A binder for this site has to solve a mixed chemical problem. The surface combines helix, strand and loop, with greasy side chains lying among charged ones and exposed backbone groups. Covering the greasy parts pays only if the polar groups buried along the way find partners.

Our target is a DUF4878 domain-containing protein from Bacteroidota: MNKFVLAALLFAGLFFNSCERKLSQNDVENELKKAMTNQLYKGIGNDSSKVKYQVVSVNFFEDKGFYECEFKVHMTSNTTDTTGIMAARISKDFSRVARKY

We start from this nanobody: QVQLQESGGGLVQAGGSLRLSCAASGSSFRINAMGWYRQAPGKEREFVATIFSDGSTNYADSVKGRFTISRDNAKNTVYLQMNSLKPEDTAVYYCAVDAFDLDDEGDFYEYWGQGTQVTVSS

Numbering runs sequentially along each chain, with no antibody scheme. Every structure and every shift in binding here is computed, not measured. Each step makes one change to the working design, our best so far.

## Step 1: Asp107 to Ser

We begin in the binder's CDR3 loop, where Asp107 only grazes the target's Ile85. Assessed with serine here, the binder is predicted to outperform the starting design, so we carry Ser107 forward.

Serine touches Ile85 just as lightly, while the binder's Asp54 now rests against the target's Thr79. Removing a charge beside a hydrophobic residue may lower the cost of shedding water.

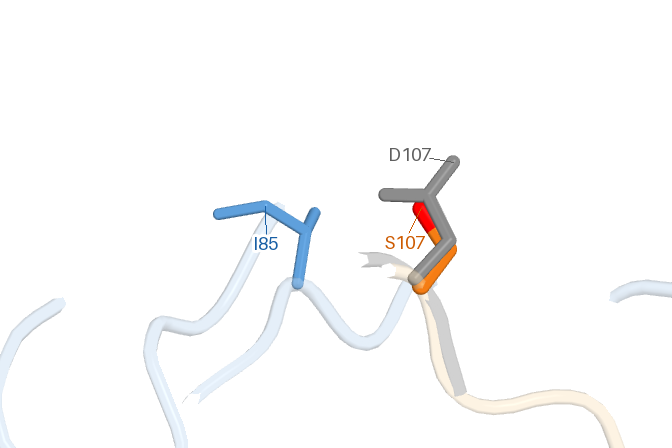
Asp107 to Ser beside the target's Ile85, with the old side chain gray, the new one orange and target residues blue. Dashes in these pictures mark polar contacts in a single prediction; only those that persist from model to model count as bonds in the text.

## Step 2: Gly106 to Asn

Next door, the binder's Gly106 hydrogen-bonds to the target's Ile85, backbone to backbone. The asparagine variant is expected to lose affinity, and we keep glycine.

The backbone bond survives, and the binder's Phe108 even adds contact with the target's Thr83. These contacts do not explain the loss.

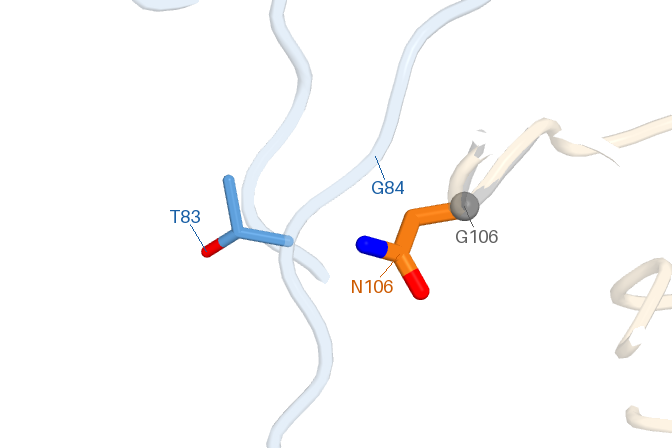
Gly106 to Asn, with the target's Thr83 and Gly84.

## Step 3: Phe108 to Ile

Phe108, in CDR3, lies against the target's Val73, Met75, Thr82, Gly84 and Met86, and bonds backbone to backbone with Ile85. With isoleucine, predicted affinity stands above that of the working design, and Ile108 joins Ser107.

Isoleucine keeps Met75, Gly84, Met86 and the backbone bond. Elsewhere, the binder's Asp54 gains hydrogen bonds to the target's Ser77 and Thr79, and its Asn58 to the backbone of Asp47. The binder's Arg30, Asn32 and Phe52 let go of Thr82, Met75 and Lys50, respectively. A compact side chain suited to strands may let the whole nanobody settle differently.

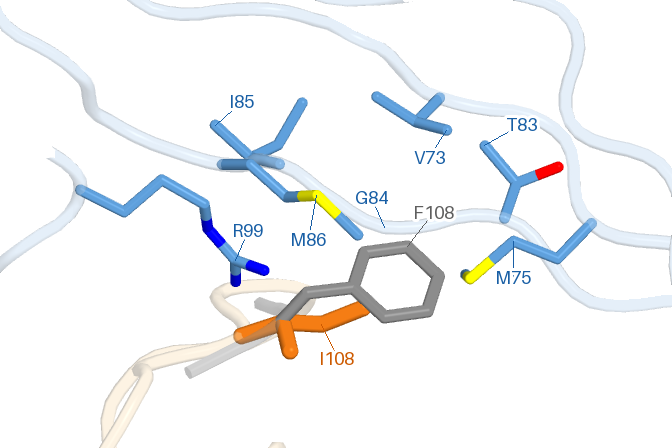
Phe108 to Ile among target residues including Met75, Gly84, Ile85 and Met86.

## Step 4: Asp98 to His

Asp98, also in CDR3, forms a salt bridge with the target's Arg99. With histidine in place, the modelled binder appears to fall far short of the working design.

No reliable binding arrangement emerges. Histidine is bulkier and lacks the negative charge, so losing the salt bridge is a likely cause.

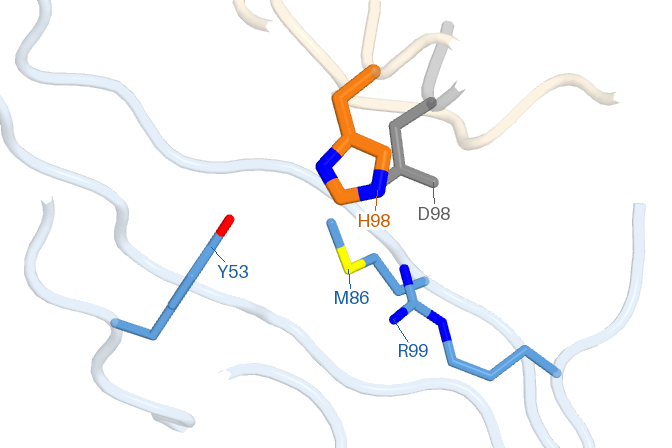
Asp98 to His, with the target's Tyr53, Met86 and Arg99.

## Step 5: Ser107 to Phe

We return to the binder's Ser107, which brushes the target's Ile85. With phenylalanine, the predicted grip on the target loosens sharply, so serine stays.

The model cannot place this variant with confidence. A ring beside isoleucine sounds attractive, but it may crowd the neighboring backbone bonds.

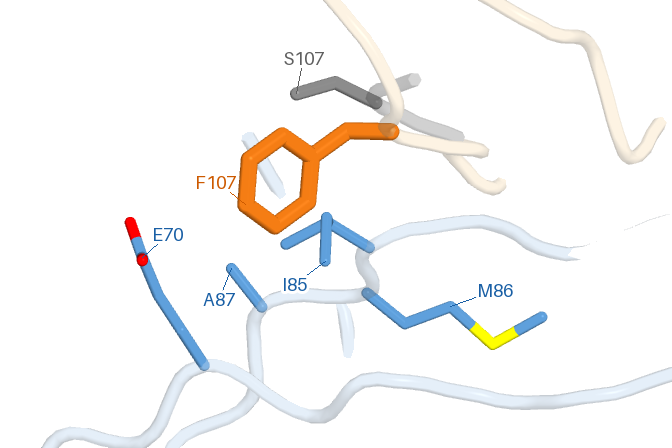
Ser107 to Phe, overlaid on the working design's pose, near the target's Glu70, Ile85, Met86 and Ala87.

## Step 6: Phe52 to Val

In CDR2, Phe52 covers the target's Ile44 and Val51. Assessed with valine, the binder is predicted to underperform the working design.

Valine reaches Val51 but not Ile44. The binder's Asn58 loses its bonds to the target's backbone and its Ser56 leaves Lys50, although its Asp54 gains contacts along the target's Asn78 to Thr80. The ring probably bridges the hydrophobic patch and steadies the loop.

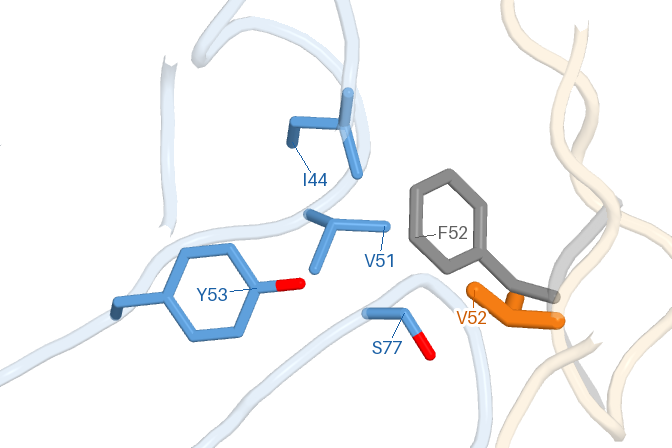
Phe52 to Val, with the target's Ile44, Val51, Tyr53 and Ser77.

## Step 7: Phe100 to Leu

Phe100, in CDR3, only skims the target's Met75, Thr82, Thr83 and Gly84. The leucine variant is expected to lose a great deal of affinity.

Leucine makes no lasting contact. The binder's Asp54 also loses its bonds to the target's Ser77 and Thr79, and its Asn58 the bond to Asp47's backbone. The ring may support the binder's loops in a way that its light contacts conceal.

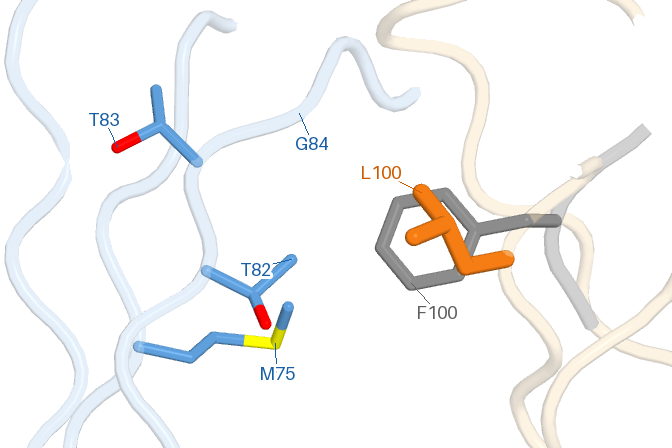
Phe100 to Leu, with the target's Met75, Thr82, Thr83 and Gly84.

## Step 8: Ser53 to Leu

Ser53, in CDR2, makes glancing contact with the target's Thr80. After the change to leucine, computed affinity stands below that of the working design.

Leucine finds no stable partner on the target. A small polar side chain may simply suit this threonine-rich edge better.

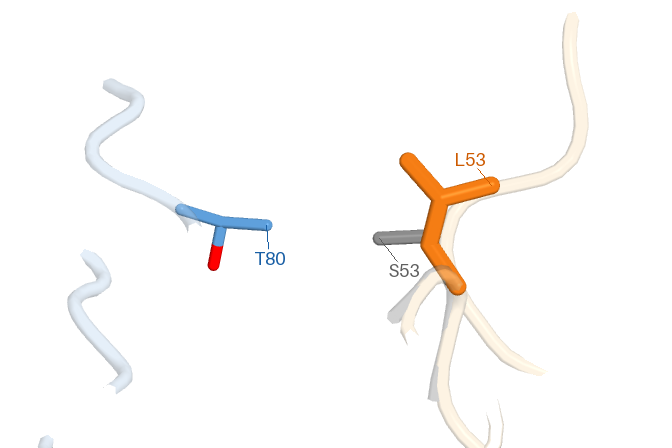
Ser53 to Leu beside the target's Thr80.

## Step 9: Asn58 to Phe

The binder's Asn58, in CDR2, hydrogen-bonds to the target's Lys50 and to the backbone of Ile44 and Asp47, while resting on Asp47. With phenylalanine in place, the modelled binder appears to underperform the working design.

The ring lies against Ile44, Asp47, Lys50 and Val51, but cannot make those hydrogen bonds. The binder's Tyr37 also leaves the target's Gly43, and its Ser56 leaves Lys50. Extra packing seems a poor trade for well-placed polar bonds.

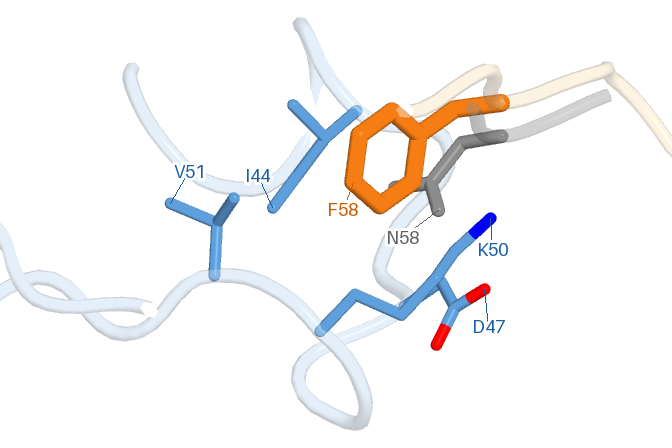
Asn58 to Phe, with the target's Ile44, Asp47, Lys50 and Val51.

## Step 10: Gly106 to Val

The binder's Gly106 meets the target through its backbone bond to Ile85. With valine, the predicted grip neither tightens nor loosens appreciably, and we keep glycine.

Valine preserves the bond and adds side-chain contact with Ile85. There is evidently room, but little reward for filling it.

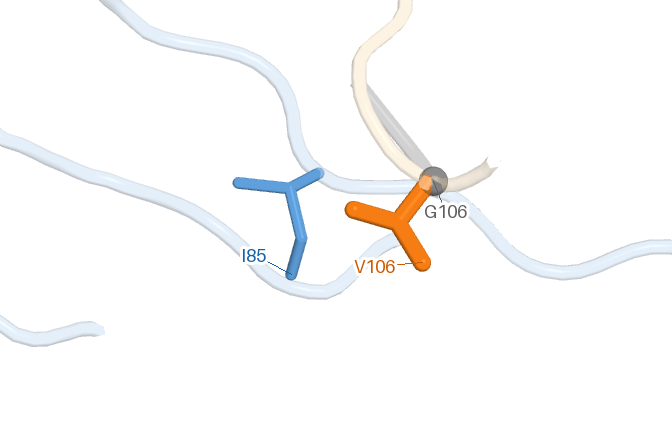
Gly106 to Val beside the target's Ile85.

## Step 11: Tyr109 to Phe

Tyr109, in CDR3, leans on the target's Tyr101. Assessed with phenylalanine, the binder is predicted to perform much like the working design, which keeps its tyrosine.

The ring still meets Tyr101, suggesting that the hydroxyl contributes little.

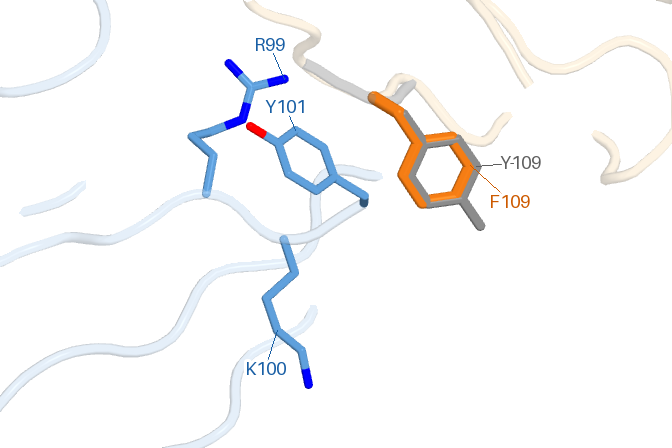
Tyr109 to Phe, with the target's Arg99, Lys100 and Tyr101.

## Step 12: Tyr109 to Glu

Now the binder's Tyr109, the partner of the target's Tyr101, becomes glutamate. This variant is expected to lose much of its affinity.

Glutamate abandons Tyr101 and only brushes the target's Arg99, while the binder's Asn58 loses its bond to Lys50. Taken with the phenylalanine result, this suggests that the ring matters, and that a nearby opposite charge is no substitute.

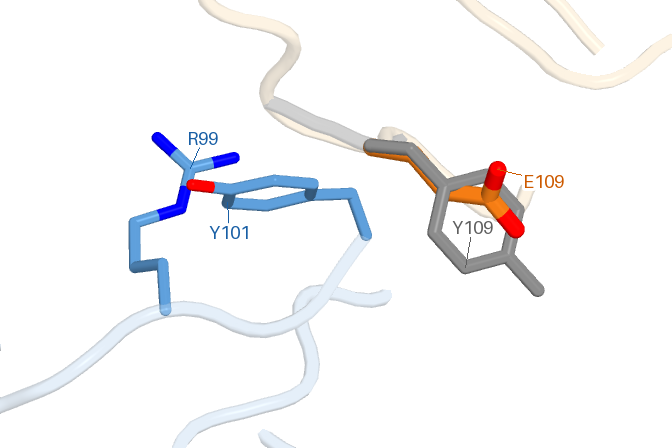
Tyr109 to Glu, with the target's Arg99 and Tyr101.

## Step 13: Asn58 to Lys

The binder's Asn58 ties into the target's Ile44, Asp47 and Lys50. After the change to lysine, predicted affinity stands far below that of the working design.

There is no trustworthy structure to inspect. Lysine could in principle pair with Asp47, but it is long, may repel Lys50, and cannot both donate and accept hydrogen bonds as an amide does.

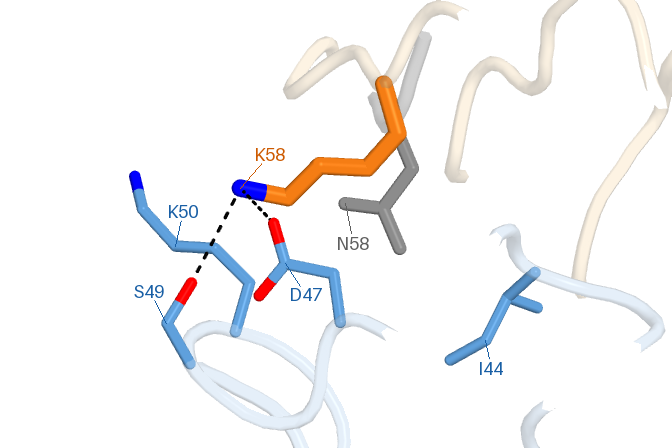
Asn58 to Lys, with the target's Ile44, Asp47, Ser49 and Lys50.

## Step 14: Asp54 to Gln

Asp54, in CDR2, hydrogen-bonds to the target's Ser77 and Thr79. With glutamine in place, the modelled binder appears to trail the working design by a wide margin.

Its placement is uncertain. A short carboxylate is a good acceptor for hydroxyls, and glutamine alters both reach and charge, so either could be responsible.

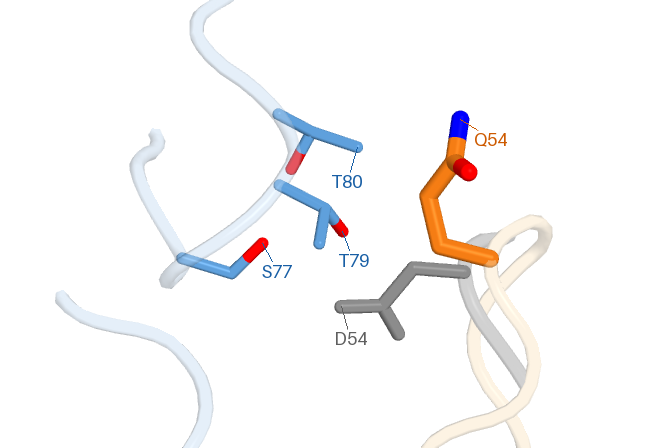
Asp54 to Gln, overlaid on the working design's pose, near the target's Ser77, Thr79 and Thr80.

## Step 15: Gly106 to Glu

Here we put a charge on the binder's Gly106, the backbone partner of the target's Ile85. The computed grip of the glutamate variant is essentially unchanged, and glycine stays.

The backbone bond persists with no added contact, so the side chain plausibly points into water.

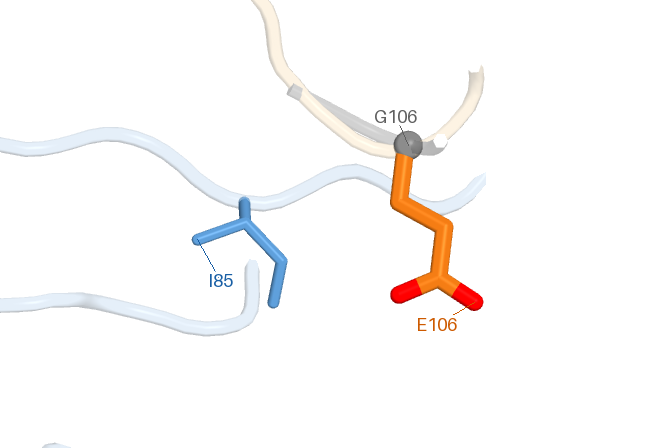
Gly106 to Glu beside the target's Ile85.

## Step 16: Phe100 to Ser

The binder's Phe100 lightly touches the target's Met75 and Thr82 to Gly84. Assessed with serine, the binder is predicted to do far worse than the working design.

Serine holds no steady contact, and the binder's Asp54 trades its bonds to the target's Ser77 and Thr79 for simple contact with Thr79. Leucine cost those bonds too, which supports a structural role for the ring.

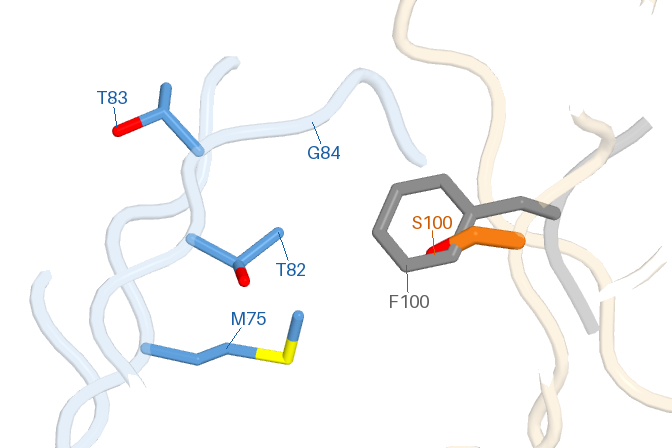
Phe100 to Ser, with the target's Met75, Thr82, Thr83 and Gly84.

## Step 17: Ile108 to Tyr

The binder's Ile108 nestles against the target's Met75, Gly84 and Met86, with a backbone bond to Ile85. The tyrosine variant is expected to suffer a large loss of affinity.

Tyrosine keeps all of these and adds hydrogen bonds to Thr82 and the backbone of Val73. The binder's Asn32, Phe52 and Ser53 regain earlier contacts, but its Asp54 loses the target's Ser77 and Thr79, and its Phe47 loses Gly43. As with phenylalanine, a ring here seems to seat the binder less favorably, and burying a hydroxyl may add to the cost.

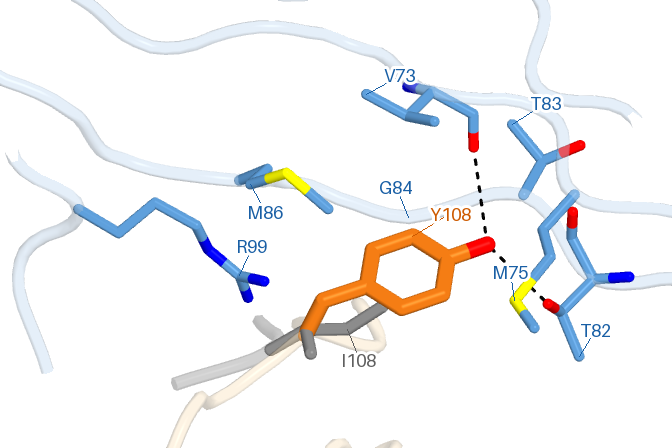
Ile108 to Tyr among target residues including Val73, Met75, Thr82 and Met86.

## Step 18: Asn58 to Glu

The binder's Asn58 bonds to the target's Lys50 and the backbone of Ile44 and Asp47. With glutamate, predicted affinity stands far below that of the working design.

No convincing complex emerges. Glutamate might attract Lys50, but it may repel Asp47 and cannot donate hydrogen bonds. With both charges and a ring disfavored, the small neutral amide seems the best fit.

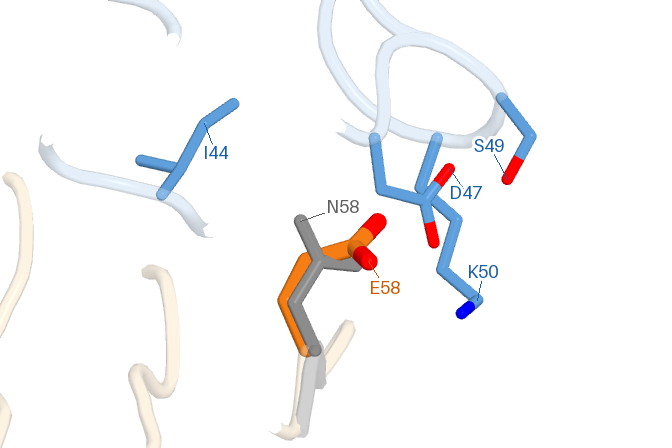
Asn58 to Glu, overlaid on the working design's pose, near the target's Ile44, Asp47, Ser49 and Lys50.

## Step 19: Gly106 to Ala

Alanine adds a methyl group to the binder's Gly106, whose backbone pairs with the target's Ile85. With it in place, the modelled binder appears to match the working design, so glycine remains.

The backbone bond holds, as in every variant here. The side chain seems largely incidental, though the loss with asparagine remains unexplained.

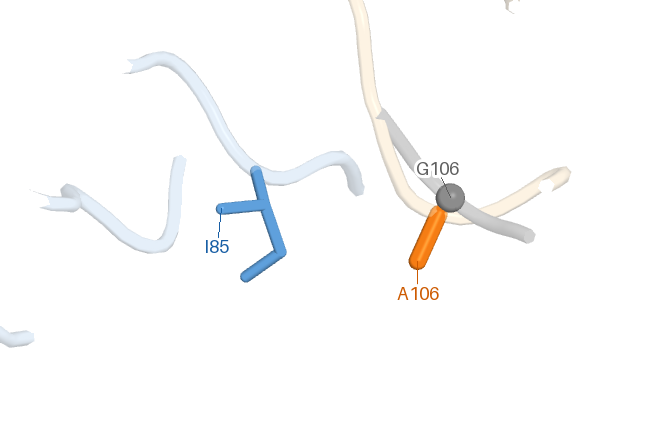
Gly106 to Ala beside the target's Ile85.

## What this target wants

The best design overall carries Asp107 to Ser and Phe108 to Ile: QVQLQESGGGLVQAGGSLRLSCAASGSSFRINAMGWYRQAPGKEREFVATIFSDGSTNYADSVKGRFTISRDNAKNTVYLQMNSLKPEDTAVYYCAVDAFDLDDEGSIYEYWGQGTQVTVSS

It is predicted to bind far better than the starting nanobody, with moderate confidence in the modelled interface.

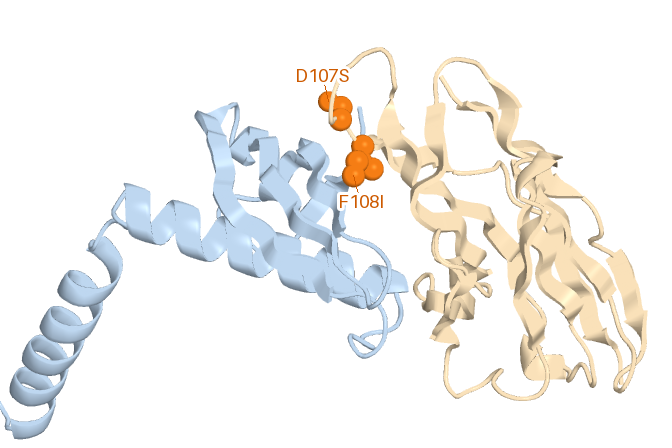
The final complex, with the target pale blue, the binder pale orange and the changed side chains as orange spheres.

In CDR3, the predictions favor backbone pairing from positions 106 and 108 to the target's Ile85, a small neutral residue at 107, and compact isoleucine at 108 against the target's Met75 and Met86. They favor aspartate at 98 for the target's Arg99, which the binder's Glu110 also engages, and rings at 100 and 109, the latter meeting the target's Tyr101.

In CDR2, they favor phenylalanine at 52 over the target's Ile44 and Val51, serine at 53, aspartate at 54 for the target's Ser77 and Thr79, and asparagine at 58 for the target's backbone and Lys50. The framework's Tyr37 and Phe47 cover the target around Gly43, though neither was varied.

The predictions argue against rings at 107 or 108, charge or bulk at 58, removing the acids at 54 or 98, and giving up the rings at 52, 100 or 109. Above all, they disfavor adding contacts at one position at the expense of hydrogen bonds elsewhere.